The target is a ROK family protein from the gut bacterium Gemmiger formicilis, and the sequence shown may be only one domain of it. The ROK family includes bacterial sugar kinases and transcriptional repressors.

The target sequence is: MPEQKIQFINDAAAFALGEMTFGQATQAGRALFVAVGTGCGSAFGVNGFLAEEGTPGVPPNGYFYNAPFRDSCVDDYISRRGLEKLSGEMLGVPLDGRALAERIAAGDERAKACFRCFGEQLCDALQPQIEAFCPDTLCMGGQIMASAALFLHPLEKLCTNKKITLYITQDTSLRTMQGLTRAASR

The site centres on an edge strand near the start of the target, running from Glu3 to Phe8. Around it lie a helix face with Leu17, Thr21 and Phe22, the loops holding Thr26 to Ala28 and Asn47 to Glu52, and a stretch near the far end from Gly179 to Ser185. Much of this surface is greasy, with polar backbone exposed along the strand and Arg182 adding positive charge.

The binder is a nanobody, a single antibody domain that makes contact mainly through three variable loops, CDR1, CDR2 and CDR3. In the starting model, CDR3 lies along the target's edge strand, pairing backbone to backbone, while CDR1 and CDR2 reach the surrounding loops and helix.

The starting binder sequence is: QVQLQESGGGLVQAGGSLRLSCAASGRIDDFLKMGWFRKAPGKEREFVAAIIIILDSPYYADSVKGRFAFSRDNAKNTVYLQMNSLKPEDTAVYYCVAQETVTDSSGGLFVVTYWGQGTQVTVSS

Predicted complex (target, then binder):
Amino acid sequence: MPEQKIQFINDAAAFALGEMTFGQATQAGRALFVAVGTGCGSAFGVNGFLAEEGTPGVPPNGYFYNAPFRDSCVDDYISRRGLEKLSGEMLGVPLDGRALAERIAAGDERAKACFRCFGEQLCDALQPQIEAFCPDTLCMGGQIMASAALFLHPLEKLCTNKKITLYITQDTSLRTMQGLTRAASR
Amino acid sequence: QVQLQESGGGLVQAGGSLRLSCAASGRIDDFLKMGWFRKAPGKEREFVAAIIIILDSPYYADSVKGRFAFSRDNAKNTVYLQMNSLKPEDTAVYYCVAQETVTDSSGGLFVVTYWGQGTQVTVSS
Repeated sequence: MPEQKIQFINDAAAFALGEMTFGQATQAGRALFVAVGTGCGSAFGVNGFLAEEGTPGVPPNGYFYNAPFRDSCVDDYISRRGLEKLSGEMLGVPLDGRALAERIAAGDERAKACFRCFGEQLCDALQPQIEAFCPDTLCMGGQIMASAALFLHPLEKLCTNKKITLYITQDTSLRTMQGLTRAASR
Repeated sequence: QVQLQESGGGLVQAGGSLRLSCAASGRIDDFLKMGWFRKAPGKEREFVAAIIIILDSPYYADSVKGRFAFSRDNAKNTVYLQMNSLKPEDTAVYYCVAQETVTDSSGGLFVVTYWGQGTQVTVSS
């Protein structure tokens, strides 16, 4: 009966711990954390703790990168490779978020449309998870969030409609390191 | 390995007060968070109160705000839950929880969550 529960901390879980300890989710009741990078990392928090197995609305493993989405999974669309695939299809050349943002700054309307399409895909991929978990807080991270203004509008609208406080983490690496700091001191 | 030992439960009339204690075998300052959960028959385990250790910042479930107060005594490695204006709905087994992060020798990172055995609180009408 006295027991301990041990959970491996992947990057998304570390990001979540950092946000719930030092960041913008310290007072969140139900928080969803999503970090878009090489894949779509995710973690769930309830009352400042990583969600336990069996928590209503939380996927069995506590993440959804492999949840079905379109003809594949979330990870194949909401990721660096997903963005590169989309830009390859729409622009004829695979581009990451920085390259797309540079083209948009240079006036490329097709690059702008591509990033908007990615933003719509992101919102669509997250919507089932948001509806299942019913977060009051969503924290978005990953280097691509430097370009959030170019693609995040559909997700911002969804969060507004559902009364979800949306935070964009400015330095995801720092927040992740903050989540890990107490472990290093042991 | 951290052990948590709750005490202070019992039978109390509605409107009364109890103070729960949770003694930790380790230093409180080494945790990310400590807190209290409760489990009543027929209900899921629910959050009651917690403290973010580094911020010294307690927070509470809406159902207990203004009636329960979280405190700690670092010299005794003990946290407390002062429960005032108790209601029959507060009847439950109360569990102390503590959370820390640790590394293994390979640099792997883990969250370890420790749970006490629980203490029964019964509020009669």

Both chains are numbered sequentially, so binder positions do not follow an antibody numbering scheme. Every structure and every outcome here is computed; nothing has been measured in a laboratory. Each variant is compared with the current lead, which at first is the starting design.

## Trial 1: CDR1, residue 29

Compare the variant carrying serine in place of Asp29 with the current lead: which is predicted to bind the target more tightly? The current lead is, so it stays in place and the mutation is dropped.

In the lead, the backbone of the binder's Asp29 hydrogen-bonds to the target's Arg182. In the variant, Ser29 only grazes that arginine. Serine also lacks aspartate's negative charge, which probably suits a spot close to a positively charged residue.

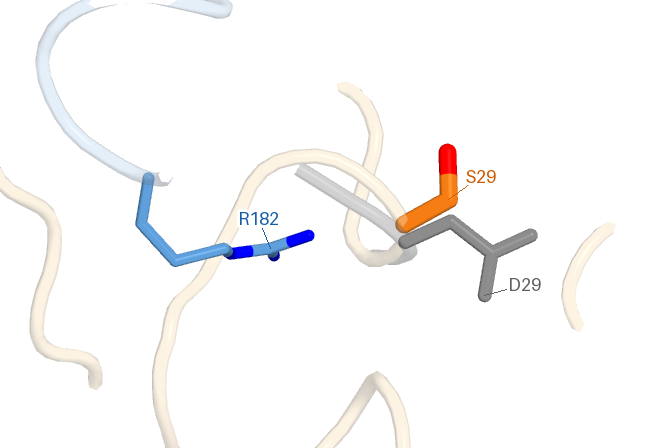
Serine in place of Asp29, near the target's Arg182, with the old side chain in gray, the new one in orange and the target's residue in blue. Dashes in these pictures mark polar contacts in a single prediction; the discussion ignores those that don't recur across predictions.

## Trial 2: CDR1 and CDR3, residues 32 and 101

If isoleucine in place of Leu32 and isoleucine in place of Thr101 were the only differences from the current lead, would predicted binding remain the same? No, it would increase, and by a large margin. This variant becomes the current lead.

Leu32 rests against the target's Arg182, whereas Ile32 makes only light contact with Leu17, Thr181 and Arg182. The change at 101 is fuller. Thr101 touches Ile9 and Ala183 and hydrogen-bonds to the backbone of Ala183; Ile101 instead covers Ile9, Leu180 and Arg182, while its own backbone hydrogen-bonds to Arg182. Elsewhere, the binder's Leu55 gains contact with Phe22, and Val111 with Gln7. A larger greasy side chain at 101 plausibly suits Ile9 and Leu180, but the two mutations arrive together, so the gain can't be assigned to either.

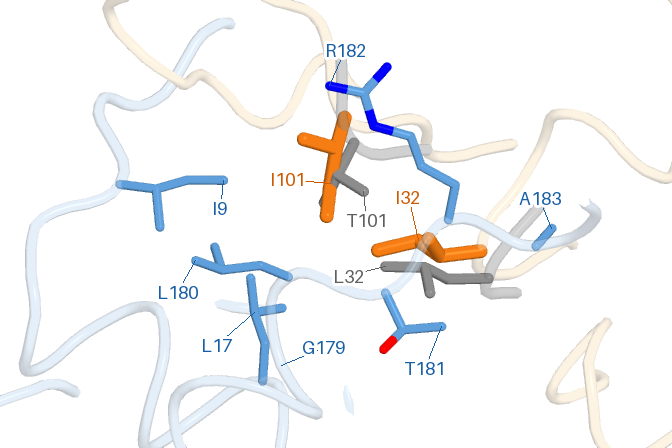
Isoleucine in place of Thr101 and of Leu32, with target residues including Ile9, Leu17, Leu180 and Arg182.

## Trial 3: CDR3, residue 113

Does glutamine in place of Thr113 make this binder stickier to the target, as far as the model can tell? No, it is predicted to be much less sticky, and the current lead is kept.

Thr113 sits where CDR3 runs beside the target's edge strand, and its backbone pairs with the backbone of Lys5. With glutamine there, the model can't place the residue reliably. Since any amino acid has a backbone that could pair, the contacts alone don't explain the loss. Glutamine's longer side chain may simply fit poorly here.

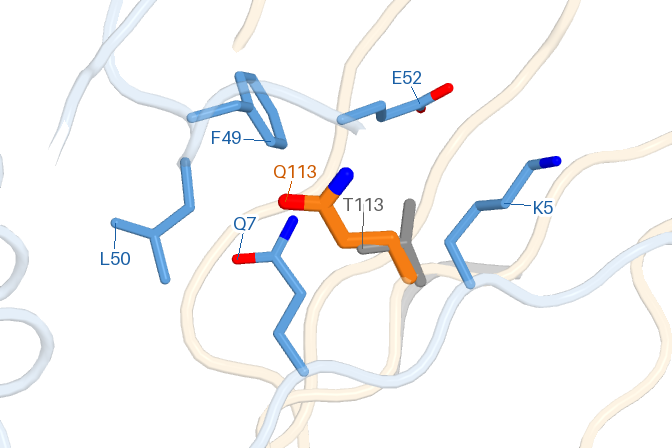
Glutamine in place of Thr113, with the target's Lys5, Gln7, Phe49, Leu50 and Glu52.

## Trial 4: CDR1 and CDR3, residues 29 and 99

Pick the right word for the predicted binding of the variant with isoleucine in place of Asp29 and valine in place of Gln99: stronger or weaker? Weaker, and by a wide margin. The current lead remains.

In this lead, Asp29 lightly brushes the target's Ala183 and Ala184. Ile29 appears to do more, since its backbone hydrogen-bonds to Arg182. At 99, both glutamine and valine lie against Phe49. What disappears is farther off: Leu55 leaves Phe22, and Val111 leaves Gln7. The direct contacts therefore don't account for the drop, and the two mutations can't be separated. Losing aspartate's negative charge near Arg182 may contribute, as it may have with serine.

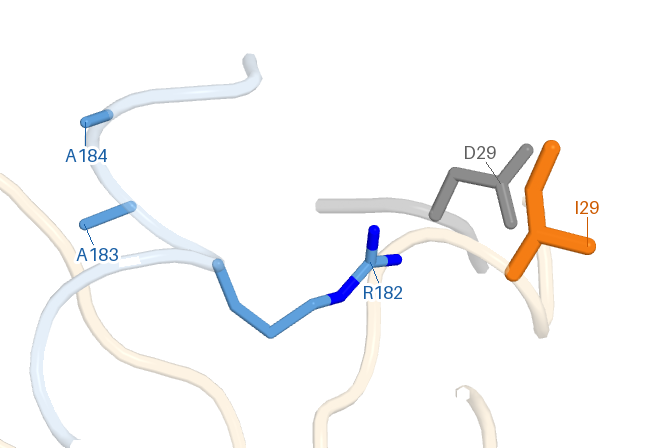
Isoleucine in place of Asp29, with the target's Arg182, Ala183 and Ala184.

## Trial 5: CDR1, residue 31

Tell me if arginine in place of Phe31 compromises predicted binding. Yes, it is badly compromised, so the mutation isn't carried forward.

Phe31 makes only a glancing contact with the target's Ala183, so little seems to be at stake. Yet the arginine has no dependable position in the model. A likely reason is charge: the mutation brings a positive group towards a part of the target that already has Arg182.

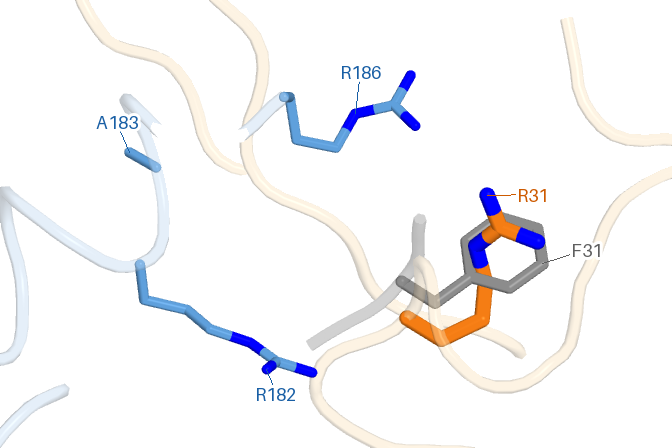
Arginine in place of Phe31, with the target's Arg182, Ala183 and Arg186.

## Trial 6: CDR1 and CDR3, residues 33 and 111

With phenylalanine in place of Lys33 and lysine in place of Val111, is the variant predicted to hold onto the target as well as before? No, it holds on far less well, and the current lead stands.

The side chain of Lys33 hydrogen-bonds to the backbone of the target's Gly48 and lies against Gly48 and Phe49. Val111 pairs backbone to backbone with Gln7 and covers Gln7 and Ile9. Neither replacement is placed with confidence. Phenylalanine can't supply the lysine's side-chain hydrogen bond, and a charged lysine is a poor match for greasy Ile9. Either could be costly; this variant doesn't show which matters more.

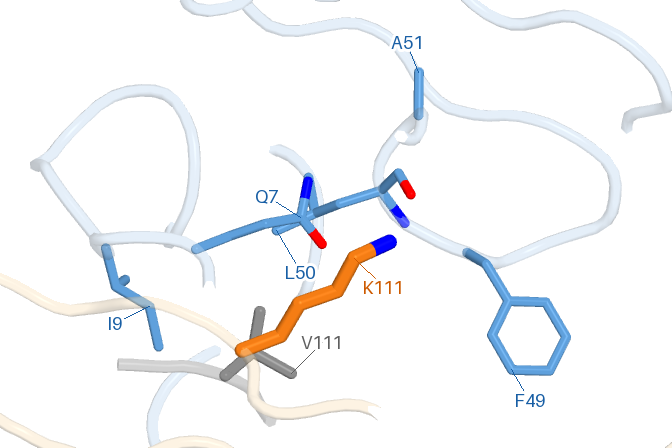
Lysine in place of Val111, laid onto the earlier design's pose, with the target's Gln7, Ile9, Phe49, Leu50 and Ala51.

## Trial 7: CDR2, residue 57

Compare the variant with arginine in place of Ser57 with the current lead: which is predicted to bind more tightly? The arginine variant, by a clear margin, and it becomes the current lead.

Ser57 has no steady contact with the target. Arg57 is long enough to reach across and hydrogen-bond to Thr26, which probably helps. Nearby, the binder's Phe47 gains contact with Phe49, and Tyr59 with Ala28.

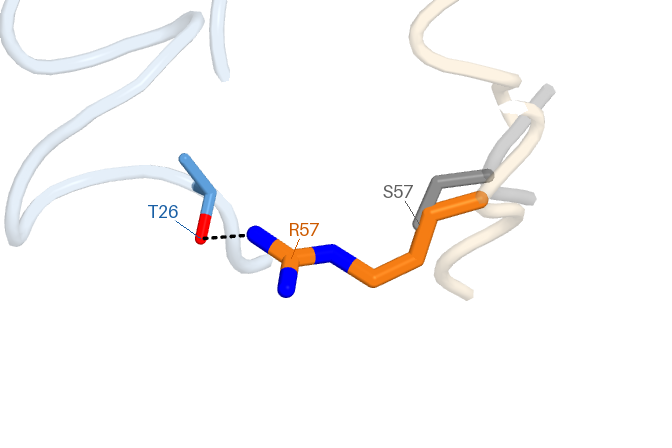
Arginine in place of Ser57, with the target's Thr26.

## Trial 8: CDR2, residues 55 and 59

If serine in place of Leu55 and glutamine in place of Tyr59 were the only differences from the current lead, would predicted binding remain the same? No, it would decrease sharply. The lead is unchanged.

Leu55 rests on the target's Phe22. Tyr59 lies against Gln27, Ala28 and Asn47, and its side chain hydrogen-bonds to the backbone of Asn47. Neither new residue settles into a confident position. Both mutations remove greasy surface, a likely cost, but their separate shares are unknown.

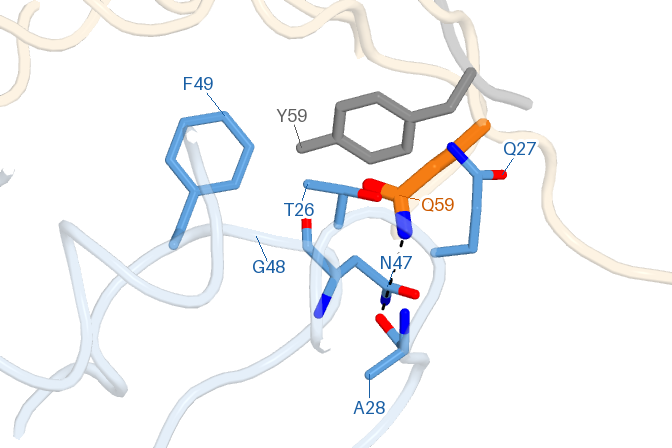
Glutamine in place of Tyr59, with target residues including Gln27, Ala28, Asn47 and Phe49.

## Trial 9: CDR3, residue 111

Does threonine in place of Val111 make this binder stickier to the target in the prediction? No, it comes out much less sticky, and valine stays.

The local picture looks healthy. Thr111 keeps the backbone pairing with Gln7 and the contact with Ile9, and even adds Leu17. Farther away, Phe47 and Ala50 lose Phe49, and Leu55 loses Phe22. Threonine is close to valine in size but more polar, so one plausible cost is placing a polar group among greasy neighbours.

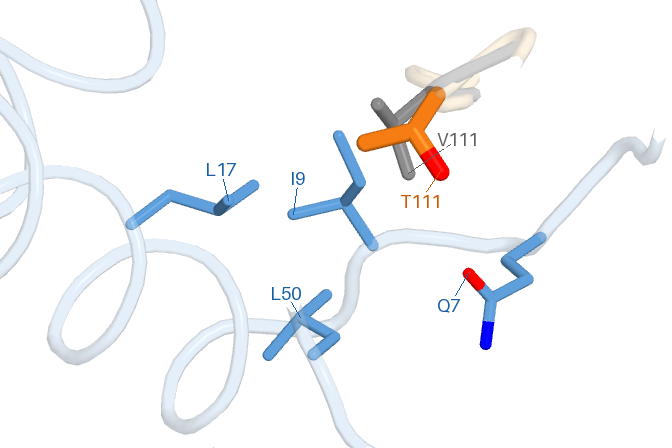
Threonine in place of Val111, with the target's Gln7, Ile9, Leu17 and Leu50.

## Trial 10: CDR2, residue 57

Pick the right word for the predicted binding of the variant with tyrosine in place of Arg57: stronger or weaker? Much weaker, so arginine is retained.

Arg57 hydrogen-bonds to the target's Thr26. Tyr57 turns to Gln27 instead, with both a hydrogen bond and side-chain contact. Tyr59 meanwhile loses its own contact with Gln27, which hints that the two bulky tyrosines compete for the same place. Phe47 also loses Phe49 and Leu55 loses Phe22, although Lys33 gains contact with Gly48.

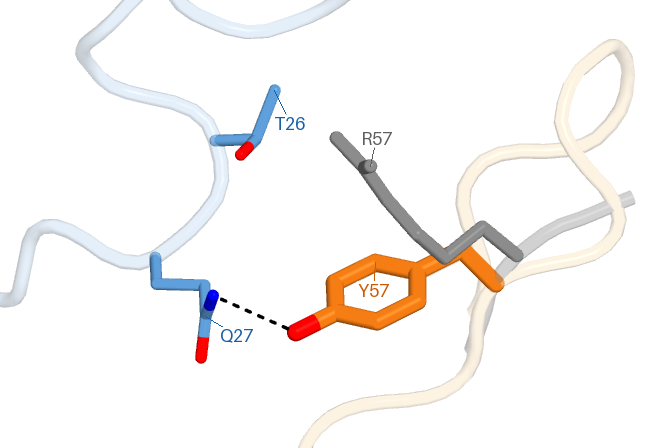
Tyrosine in place of Arg57, with the target's Thr26 and Gln27.

## Trial 11: CDR2, residue 54

Tell me if valine in place of Ile54 compromises predicted binding. No, binding is expected to stay about the same. With no gain to carry forward, the current lead keeps isoleucine.

Both side chains rest on the target's Phe22. They are similar in shape and equally greasy, so the slightly smaller valine probably does the same job.

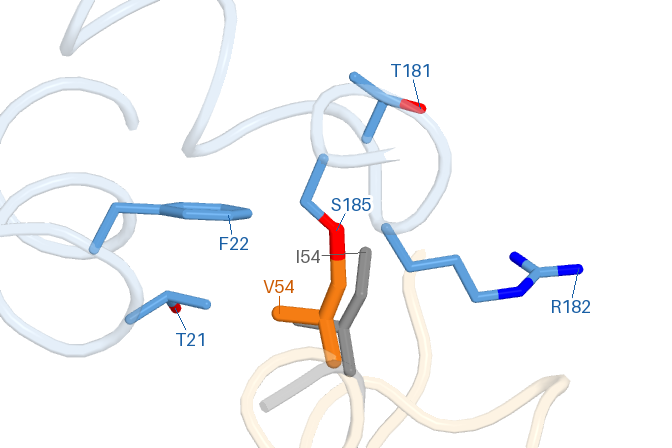
Valine in place of Ile54, with the target's Thr21, Phe22, Thr181, Arg182 and Ser185.

## Trial 12: CDR2, residue 59

With asparagine in place of Tyr59, and nothing else altered, does the variant still hold onto the target as well as before in the prediction? No, it holds on far less well, and the mutation is set aside.

This single change tests the position on its own. Tyr59 combines contact with Gln27, Ala28 and Asn47 and a side-chain hydrogen bond to the backbone of Asn47. Asparagine is polar but small and has no aromatic ring, and the model finds no reliable place for it. The loss of tyrosine's broad surface is a reasonable explanation.

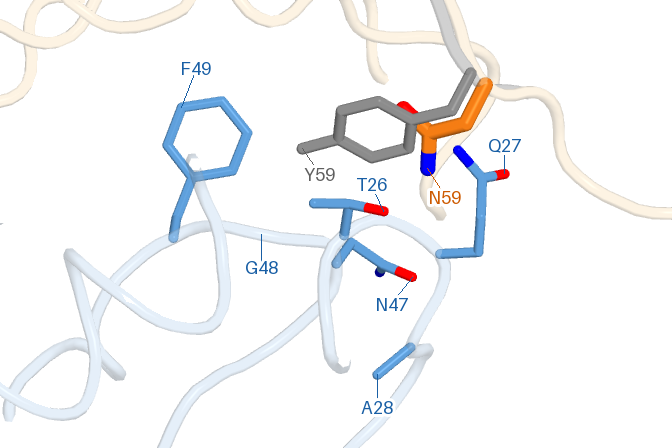
Asparagine in place of Tyr59, with target residues including Gln27, Ala28, Asn47 and Phe49.

## Trial 13: CDR2, residues 52 and 59

Compare the variant carrying leucine in place of Ile52 and serine in place of Tyr59 with the current lead: which is predicted to bind more tightly? The current lead, by a large margin, so it remains.

Ile52 sits against the target's Thr21 and Thr26, beside the region Tyr59 covers. Neither replacement is confidently placed. Serine, like asparagine, is too small to replace the tyrosine's ring, which probably accounts for some of the loss. Whether leucine at 52 does harm can't be told from this pair.

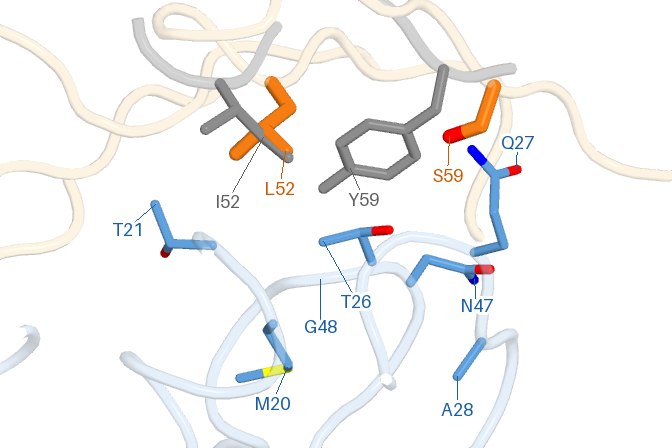
Serine in place of Tyr59 and leucine in place of Ile52, with target residues including Thr21, Thr26, Ala28 and Asn47.

## Trial 14: CDR1 and CDR3, residues 31 and 101

If leucine in place of Phe31 and valine in place of Ile101 were the only differences from the current lead, would predicted binding remain the same? No, it would fall a long way. The lead doesn't change.

Phe31 brushes Ala183, and Leu31 has no steady contact at all. Ile101 covers Ile9, Leu180 and Arg182 and has its backbone hydrogen bond to Arg182; Val101 merely skims Ile9, Leu17 and Thr181. Valine is smaller, so it may not fill the space, though the pair leaves the blame shared. Contacts from Phe47 and Ala50 to Phe49, and from Tyr59 to Gln27, vanish too.

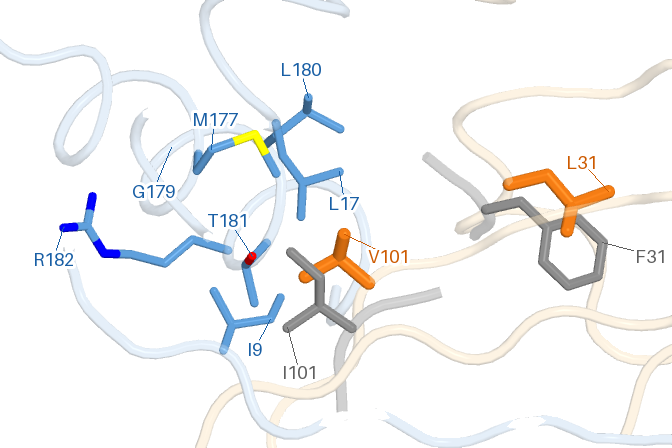
Valine in place of Ile101 and leucine in place of Phe31, with target residues including Ile9, Leu17, Leu180 and Arg182.

## Trial 15: CDR3, residues 111 and 112

Do isoleucine in place of Val111 and serine in place of Val112 make this binder stickier to the target in the prediction? No, less sticky, and the current lead is kept.

Ile111 keeps the backbone pairing with Gln7 and the contact with Ile9, and adds Leu50. Val112 covers Gln4 and Ile6, whereas Ser112 hydrogen-bonds to Gln4. Lys33 gains Gly48 and Ile54 gains Arg182, while Phe47 loses Phe49. Giving up greasy cover over Ile6 is a plausible cost, but the two mutations aren't tested apart.

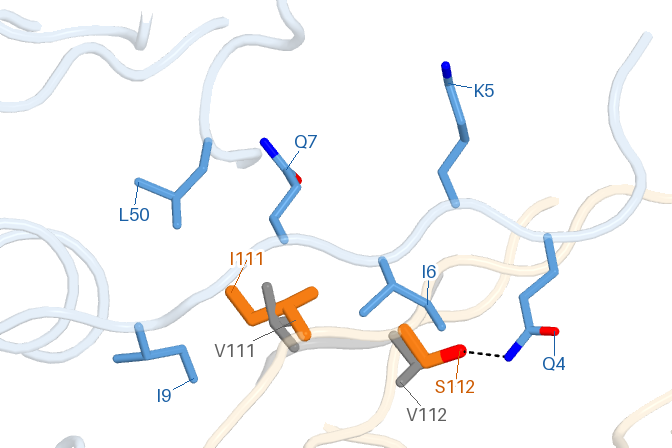
Isoleucine in place of Val111 and serine in place of Val112, with target residues including Gln4, Ile6, Gln7, Ile9 and Leu50.

## Trial 16: CDR3, residue 110

Pick the right word for the predicted binding of the variant with tyrosine in place of Phe110: stronger or weaker? Neither; the two are about equal, and the current lead keeps phenylalanine.

Both residues lie across the target's Ile6, Gln7 and Phe8. Tyrosine keeps the aromatic ring and adds a hydroxyl, which seems to be tolerated. Phe47 loses its contact with Phe49 here as well, so that loss need not signal weaker predicted binding.

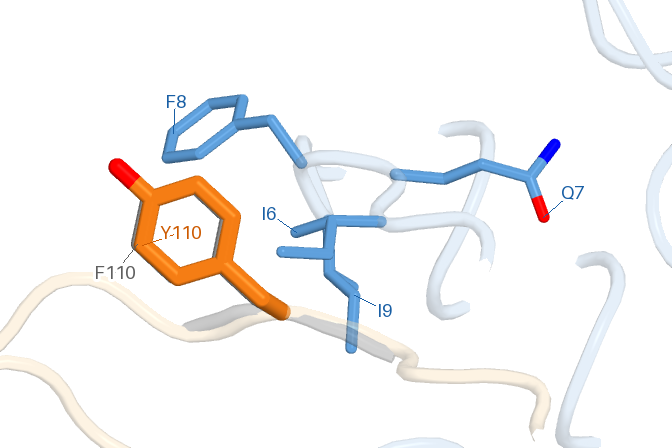
Tyrosine in place of Phe110, with the target's Ile6, Gln7, Phe8 and Ile9.

## The best design and what the target wants

The best design overall is the variant from trial 7. It differs from the start by isoleucine at 32, isoleucine at 101 and arginine at 57, and is predicted to bind far better than the starting design.

The final binder sequence is: QVQLQESGGGLVQAGGSLRLSCAASGRIDDFIKMGWFRKAPGKEREFVAAIIIILDRPYYADSVKGRFAFSRDNAKNTVYLQMNSLKPEDTAVYYCVAQEIVTDSSGGLFVVTYWGQGTQVTVSS

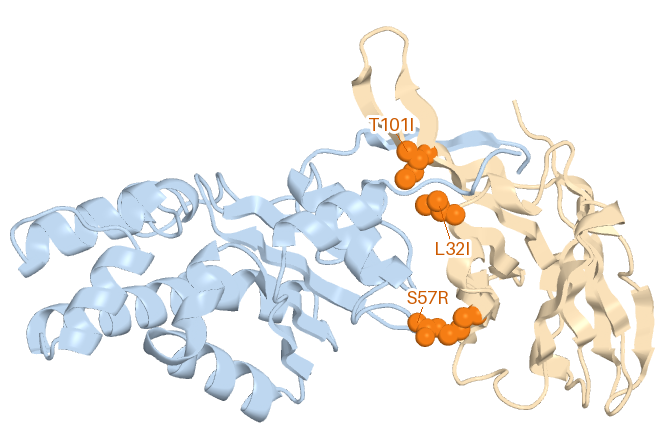
The whole final complex, with the target in pale blue, the binder in pale orange and the side chains that differ from the start as orange spheres.

The predictions favor a binder whose CDR3 pairs with the target's edge strand and covers it with greasy side chains. Valine is the best residue tried at 111, where threonine alone is costly. Position 110 wants an aromatic ring, and phenylalanine and tyrosine serve equally. Threonine should stay at 113, since glutamine is strongly disfavored. Isoleucine at 101 looks well suited to Ile9 and Leu180, though its mutations were always tested alongside another.

In CDR2, tyrosine at 59 is the clearest requirement: asparagine alone is enough to undo much of the predicted binding, and glutamine and serine fare badly in company. Arginine at 57 beats both serine and tyrosine. Position 54 needs a branched greasy residue, either isoleucine or valine. Leucine at 55 and isoleucine at 52 appear useful against Phe22 and the threonines, but neither was tested alone.

In CDR1, the predictions favor aspartate at 29 and warn against arginine at 31, near the target's own Arg182. Lysine at 33 seems worth keeping for its bond to Gly48, with the doubt that its only replacement came paired with another. Above all, avoid polar or charged side chains against the greasy strand, and small ones where Tyr59 sits.